# A minibinder against bacterial xanthine dehydrogenase

The starting design was a helical, 63-residue minibinder: NRARDMRRLYDLFMALANFMEAGDASPAEKAAYREVFREMARLQRKYGQPLSKFQRRVWRELQ

Its target was bacterial xanthine dehydrogenase, possibly a single domain: MKIPISFMLNGEKVEVEVPVQRTLLDLIRNEFRLTGAKKGCNEGDCGACTILMNGKPVSSCMMLAVDVDGQEILTIEGLKKENGELHPIQKAFVEIGAIQCGFCTPGMILTAKSLLDEKLDITEGEVREAISGNLCRCTGYEKIVKAILEASEYLKEKGV

Predicted complex (target, then binder):
């Protein structure tokens, strides 16, 4: 059974017909060729597939495509500024060296975006709680936490 | 725990998708699927997500 769905993807309205069992991750990667979200554990444990739905993190491997009908989806590809510049969070990850193999990075950055969109005056404990659903085997979490805290400072300065 | 909730949501989403695809649920089966829907909706609210258009269609079919 295929059904038509319509949703906002990275700021653009898209319309597709999908089998009712199609995962959101497979839709994004295979139909839309947006491969920043990674197929990791495929069980909801690792967070490599994390994207934002309505500004909040979801595990796209544990979502069905039909269940995002009428919703808003942001992937890492939609985070870049209009002129191609890195988002301040991405910039902080590069500058702190929080990127090794890059497998966990898109999910971590989007999780950080959701957190920092809610408030910029954050503690290390709040950061660690927010990313608890995102596993990284290539870096220590210390650099990721530092990068998110640095990004919060960048965003405070830009908002002044 | 978030990972457990995401896996549970997947199972609930799949059950409701299969209900819609089969299209032949008895009144007793629909009663069971209404409980599946309510738990899915509870978890969606816990994570701040509104029901999708498809999910609202599922609820109408469950009545």
């Amino acid at each position: 059974m295929k059904i038509p769905i319509s949703f906002m993807l990275n700021g653009e309205k898209v319309e597709v017909e999908v089998p009712v069992q199609r995962t959101l991750l497979d839709l994004i990667r295979n139909e839309f060729r947006l491969t920043g979200a990674k197929k990791g554990c495929n069980e909801g444990d690792c967070g490599a597939c994390t994207i934002l739905m309505n500004g909040k993190p979801v595990s796209s491997c544990m979502m069905l495509a039909v269940d995002v009908d009428g919703q808003e989806i942001l992937t890492i590809e939609g985070l870049k500024k209009e002129n191609g510049e890195l988002h301040p969070i991405q910039k902080a990850f590069v500058e702190i060296g929080a990127i090794q193999c890059g497998f966990c990075t898109p999910g971590m950055i989007l999780t950080a975006k959701s957190l920092l969109d809610e408030k910029l005056d954050i503690t290390e404990g709040e950061v660690r709680e927010a990313i608890s659903g995102n596993l990284c085997r290539c870096t220590g979490y210390e650099k990721i936490v530092k990068a998110i805290l640095e990004a919060s400072e960048y965003l405070k300065e830009k908002g002044v | 725990n978030r990972a457990r909730d995401m896996r549970r949501l997947y199972d609930l989403f799949m059950a409701l998708a299969n209900f819609m695809e089969a299209g032949d649920a008895s009144p007793a089966e629909k009663a069971a699927y209404r409980e599946v829907f309510r738990e899915m909706a509870r978890l969606q609210r816990k994570y701040g997500q509104p029901l999708s258009k498809f999910q609202r269609r599922v609820w109408r079919e469950l009545q």

The binder's first helix lay across target Met62, Met63 and Leu64, reaching from Asp45 to Met1. A loop and the third helix met target Ile3, Val66, Asp67 and Asp69. No binder was made or assayed; all structures and outcomes were computed. Below, substituted residues are the binder's, and their contact partners are the target's.

## The first helix and its flanks

The first mutant combined p.Tyr10Trp, p.Lys53Asn and p.Gln55Arg. Tyr10 had rested on target Met62 and Leu64, while Lys53 and Gln55 had hydrogen-bonded to Asp69 and Asp67. The predicted interaction suffered greatly. No reliable pose emerged; tryptophan's bulk was one possible cause.

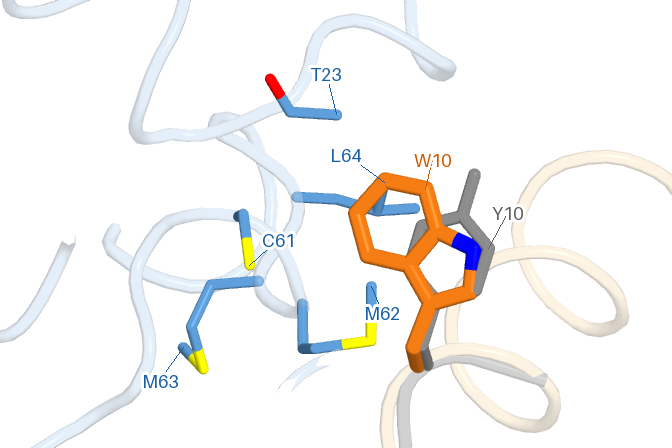
Substitution p.Tyr10Trp on the earlier pose, with the old side chain gray, the new orange, and target residues including Met62 and Leu64 blue. These views use one predicted model apiece and draw its polar contacts as dashes; only those that persist from model to model count as bonds in the text.

Next came p.Asn18Ile, p.Glu21Asp, p.Gln44Met and p.Gln49Asp. Asn18 and Glu21 had hydrogen-bonded to target Gln21, Gln44 had grazed Met53, and Gln49 had bonded to Met53 and Asn54. In predicted binding, this was neither a gain nor a loss. Asp21 kept its bonds, Ile18 leaned on Gln21, and positions 44 and 49 disengaged, suggesting their contacts were dispensable.

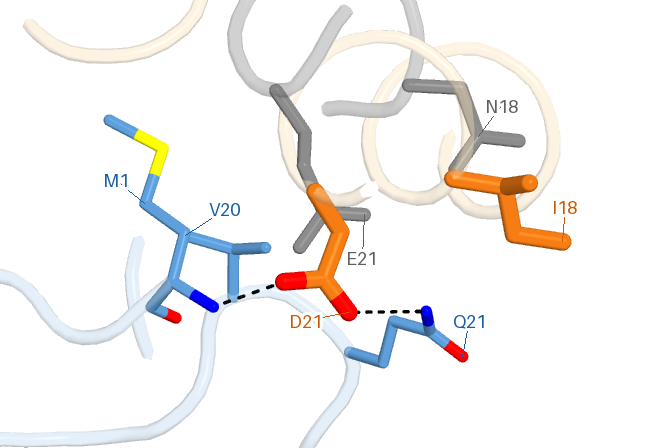
Substitutions p.Glu21Asp and p.Asn18Ile beside target Met1, Val20 and Gln21.

Alone, p.Tyr10Phe removed the hydroxyl from the ring lying on target Met62 and Leu64. Modelled in complex, this variant was seemingly a far weaker binder. It could not be placed confidently, which Tyr10's contacts did not explain.

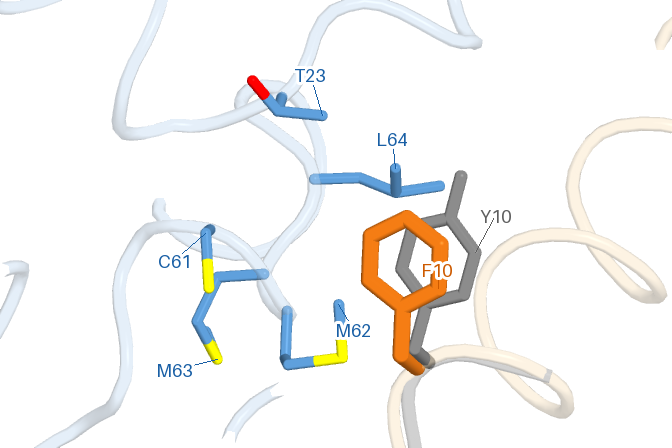
Substitution p.Tyr10Phe on the earlier pose, near target Met62 and Leu64.

Another mutant carried p.Arg2Phe, p.Arg7Leu, p.Ala17Leu and p.Glu21Lys, at residues that had met target Pro57, Asp45, Val20 and Met1, respectively. Think of it as a large predicted downgrade. Its pose was uncertain, perhaps because leucine could not form the Asp45 salt bridge and lysine could not accept glutamate's hydrogen bonds.

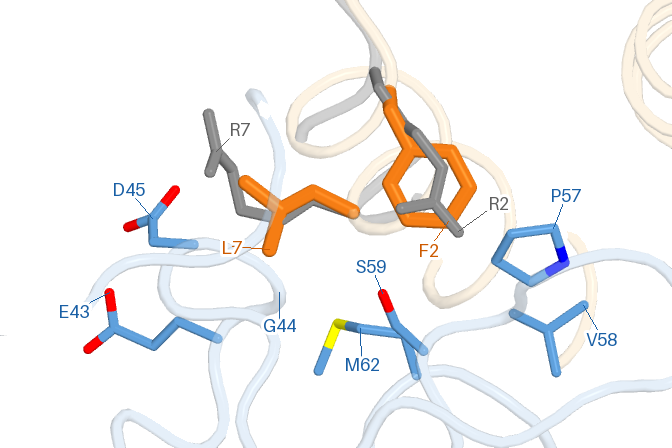
Substitutions p.Arg2Phe and p.Arg7Leu on the earlier pose, near target Asp45 and Pro57.

## Around target Met62 and Leu64

Before p.Ala3Ser, p.Phe13Ala, p.Met14Leu and p.Pro50Glu, the old residues had respectively grazed target Gly44 and Asp45, covered Met63, Leu64 and Asp67, touched Gln21, and bonded to Gln71. The set appeared inconsequential for predicted binding. Ser3 hydrogen-bonded to Gly44 and Asp45, possibly offsetting losses: Ala13 reached only Leu64, and Glu50 disengaged.

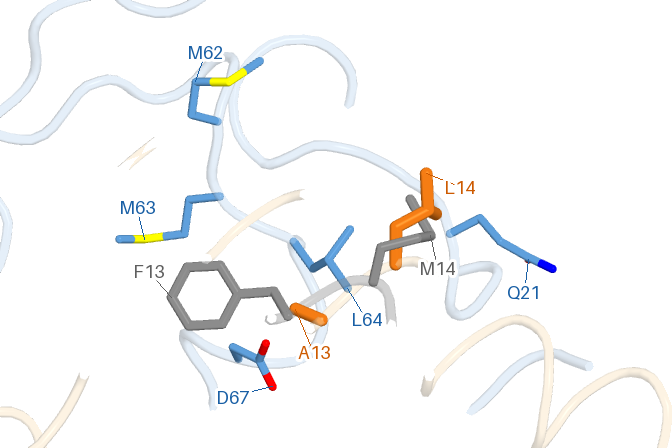
Substitutions p.Phe13Ala and p.Met14Leu beside target Gln21 and Leu64.

With p.Phe13Leu, p.Glu21Met and p.Gly48Trp, the same ring changed, along with a glutamate bonded to target Met1 and Gln21 and a glycine skimming Lys56. The modelled interaction suffered badly. Leu13 touched only Leu64, and Trp48 found no steady partner. Met21 lay against Val20 and Gln21 without hydrogen bonds, a plausible cost.

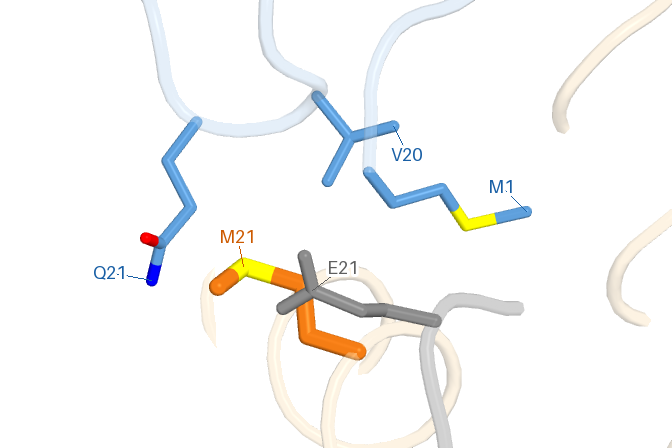
Substitution p.Glu21Met beside target Met1, Val20 and Gln21.

Then p.Tyr10Phe was joined by p.Phe13Arg and p.Arg57Met. Both old rings had touched target Leu64, and Arg57 had brushed Met1 and Ile3. In predicted binding, this was an improvement, and it became the running best. Phe10 now met Thr23, Met62 and Met63, Arg13 lay on Leu64, and Met57 on Ile3. Binder Lys53 gained a hydrogen bond to Pro4's backbone. Since p.Tyr10Phe alone had fared poorly, its effect apparently depended on its companions.

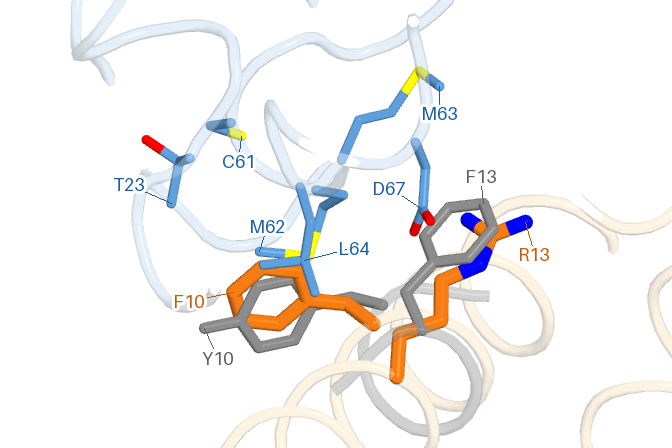
Substitutions p.Tyr10Phe and p.Phe13Arg beside target Thr23, Met62, Met63 and Leu64.

## The acidic patches and the target's N-terminus

Substitutions p.Arg13Met, p.Lys53Pro and p.Gln55Asn replaced the arginine on target Leu64, a lysine bonded to Pro4 and Asp69, and a glutamine grazing Asp67. The modelled variant seemed a much weaker binder. No dependable pose formed; proline may have hurt by removing the Asp69 salt bridge and constraining the backbone.

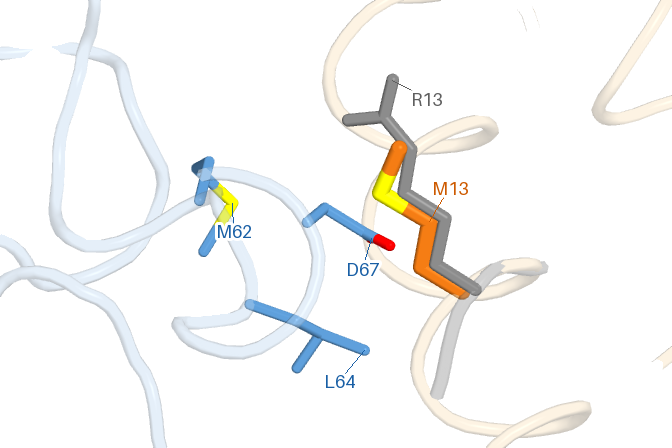
Substitution p.Arg13Met on the earlier pose, near target Leu64 and Asp67.

The set p.Arg7His, p.Arg13Ile, p.Ser52Asn and p.Met57Leu altered the respective partners of target Asp45, Leu64, Asp67 and Ile3. It amounted to a steep downgrade in computed binding. Placement was unresolved, and mostly neutral histidine was probably a poor match for aspartate.

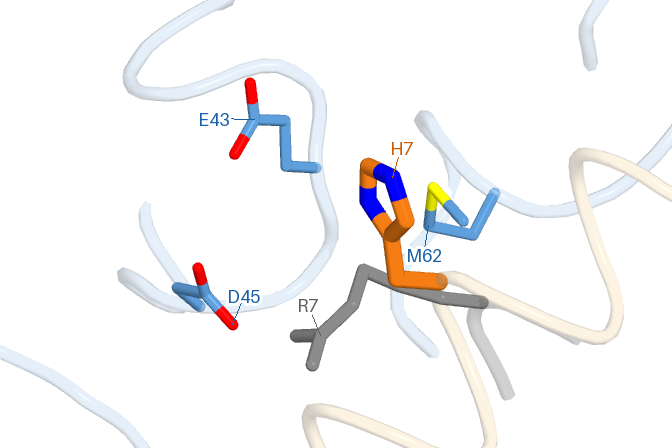
Substitution p.Arg7His with target Glu43, Asp45 and Met62.

The single substitution p.Glu21Gln neutralized a side chain that had touched target Gln21 and hydrogen-bonded to Met1's backbone. It appeared inconsequential for predicted binding and was not kept. The contacts persisted, suggesting that hydrogen bonding mattered more here than charge.

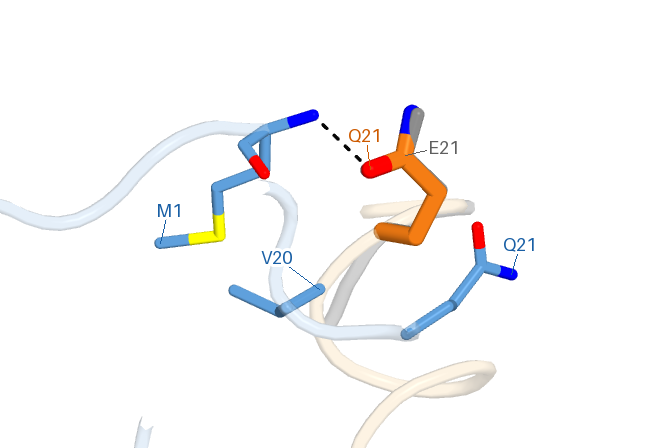
Substitution p.Glu21Gln beside target Met1 and Gln21.

In p.Arg7Lys, p.Gln49Met, p.Pro50Ala and p.Lys53Arg, the basic residues paired with target Asp45 and Asp69 changed alongside two now unengaged loop residues. The predicted interaction benefited, and this mutant became the running best. Both salt bridges survived, and Lys7 also leaned on Met62. That packing may have helped, though no substitution was isolated.

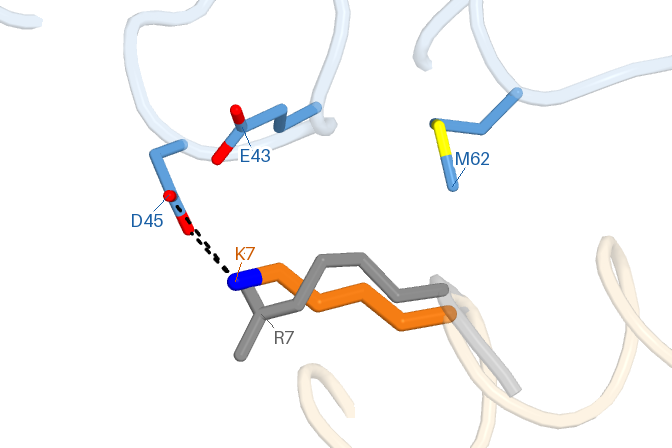
Substitution p.Arg7Lys beside target Asp45 and Met62.

## Target Gln21, Asp67 and the periphery

Next, p.Met14Val, p.Ala17Glu, p.Asn18Gly and p.Gln55Tyr replaced residues contacting target Leu64, Val20, Gln21 and Asp67, respectively. For predicted binding, this was a long step backward. The pose was indeterminate; plausibly, glutamate suited nonpolar Val20 poorly, while valine and glycine weakened the helix.

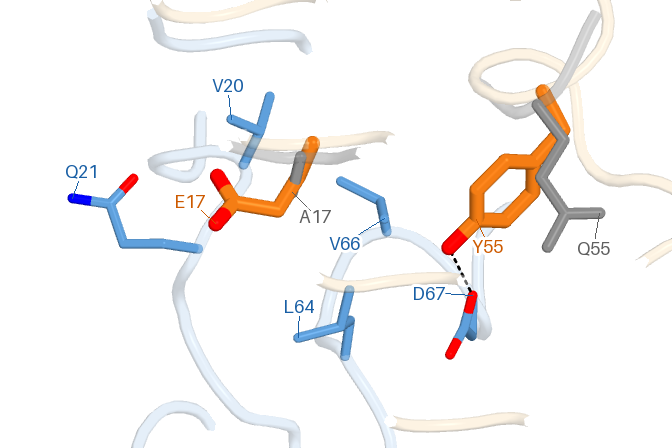
Substitutions p.Ala17Glu and p.Gln55Tyr on the earlier pose, near target Val20 and Asp67.

Another mutant joined p.Lys7Arg, p.Met14Asn, p.Ser52His and p.Gln55Tyr. Lys7 had engaged target Asp45 and Met62, Met14 had covered Gln21 and Leu64, and the others had met Asp67. As modelled, it was seemingly a far weaker binder. It lacked a trustworthy pose. Arginine had served at position 7 before, so lost methionine packing or crowding at Asp67 seemed likelier causes.

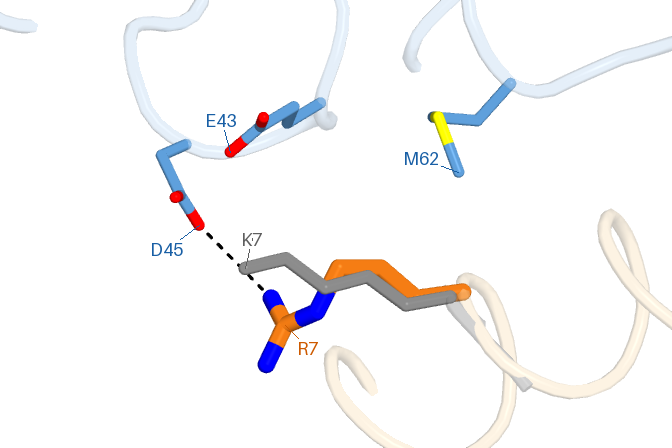
Substitution p.Lys7Arg with target Asp45 and Met62.

Substitution p.Arg8Ile changed a residue with no lasting target contact. Think of it as neutral for predicted binding; it was not retained. Isoleucine also stayed clear of the target, which probably explained the result.

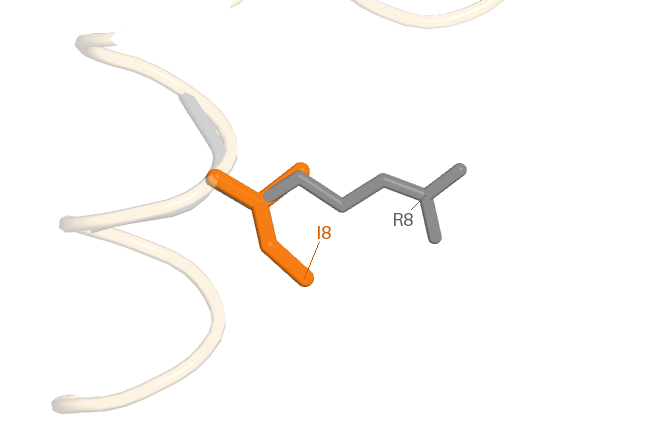
Substitution p.Arg8Ile, with no target residue close enough to draw.

The set p.Met14Asn, p.Ala17Met, p.Met20Val and p.Met57Tyr altered packing against target Gln21, Leu64, Val20 and Met1, and a glancing contact with Ile3. It appeared highly detrimental to predicted binding. No convincing pose emerged, perhaps because asparagine supplied too little nonpolar surface or Met17 crowded Val20.

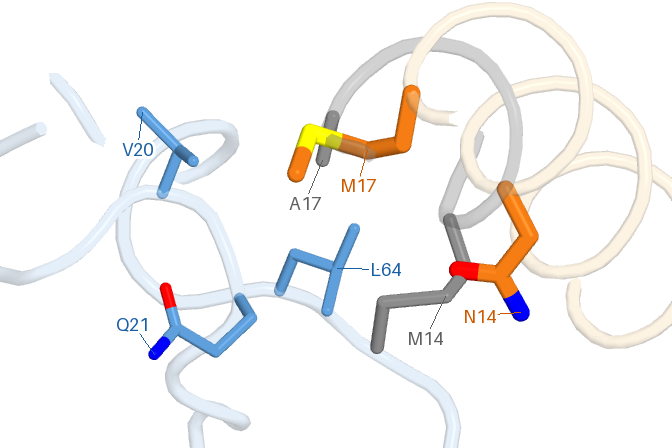
Substitutions p.Ala17Met and p.Met14Asn on the earlier pose, near target Val20, Gln21 and Leu64.

In the second helix, p.Ala32Arg replaced an alanine without a steady target partner. The computed interaction benefited, making this the running best. Arg32 had no steady partner either, so contacts did not explain the gain.

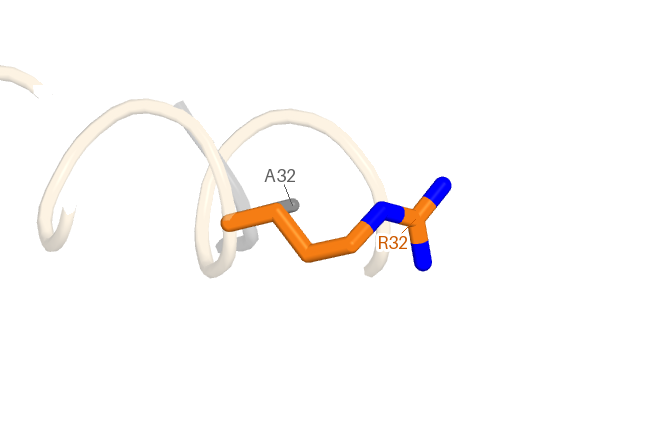
Substitution p.Ala32Arg, with no target residue within drawing range.

## The central patch and the third helix

Substitutions p.Lys7Ile, p.Phe10Met and p.Gln55Phe replaced the partners of target Asp45, the Thr23–Met62–Met63 patch and Asp67. In predicted binding, this was a major step backward. Ile7 kept Met62 but lost the salt bridge, Met10 traded Thr23 for Leu64, Phe55 made only faint contacts, and binder Ser52 released Asp67. Nonpolar side chains likely served both aspartates poorly.

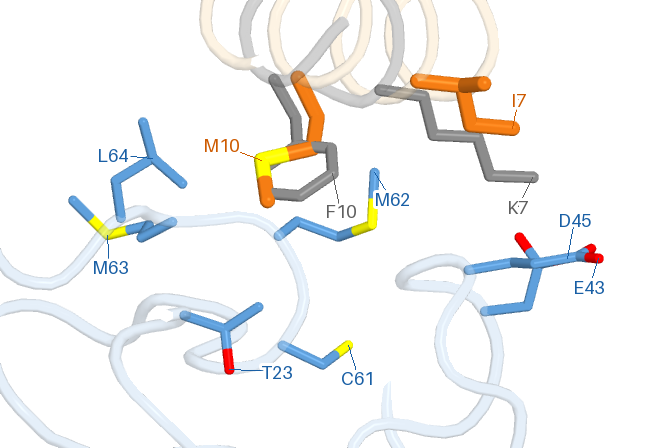
Substitutions p.Phe10Met and p.Lys7Ile beside target Asp45, Met62 and Met63.

With p.Phe10Leu, p.Arg53His, p.Phe54Glu and p.Gln55Met, the central ring changed together with the partners of target Asp69, the Ile3–Val20–Val66 cluster and Asp67. The modelled variant seemed a much weaker binder. Its placement was unreliable, possibly because Glu54 brought charge to a nonpolar site while His53 gave up a salt bridge.

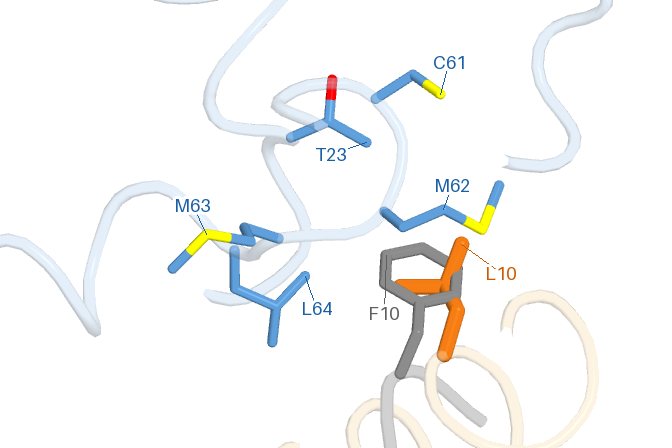
Substitution p.Phe10Leu on the earlier pose, near target Thr23, Met62 and Met63.

## The whole interface

The best design overall was: NRARDMKRLFDLRMALANFMEAGDASPAEKARYREVFREMARLQRKYGMALSRFQRMVWRELQ

It carried p.Arg7Lys, p.Tyr10Phe, p.Phe13Arg, p.Ala32Arg, p.Gln49Met, p.Pro50Ala, p.Lys53Arg and p.Arg57Met. Its predicted binding was far better than the starting design's, with a confidently modelled interface.

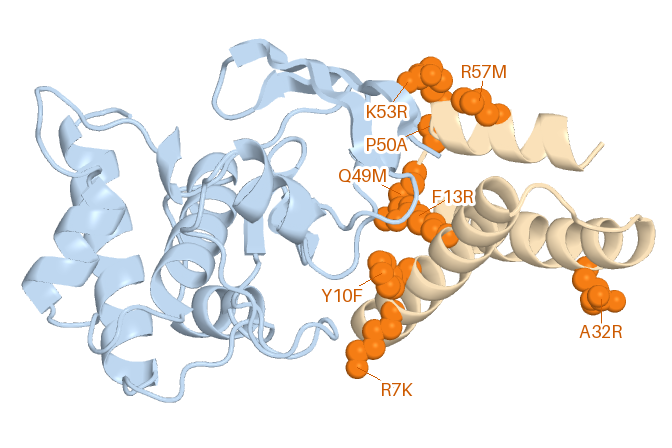
The final complex, with the target pale blue, the binder pale orange, and side chains differing from the start as orange spheres.

The predictions favored a nonpolar center flanked by positive charges. Binder Phe10 covered target Thr23, Met62 and Met63, though it succeeded only once Arg13 and Met57 accompanied it. Met14 lay on target Gln21 and Leu64, small Ala17 on Val20, and Phe54 on Ile3, Val20 and Val66. Lysine or arginine at positions 7 and 53 paired with target Asp45 and Asp69. The models also favored a hydrogen-bond acceptor at position 21 for target Met1's backbone, and polar Ser52 and Gln55 beside target Asp67.

They disfavored mutants that removed either flanking charge, enlarged Ala17, made position 10 nonaromatic, put charge at 54 or replaced Gln55. Those substitutions always came with others, so each caution remained an inference.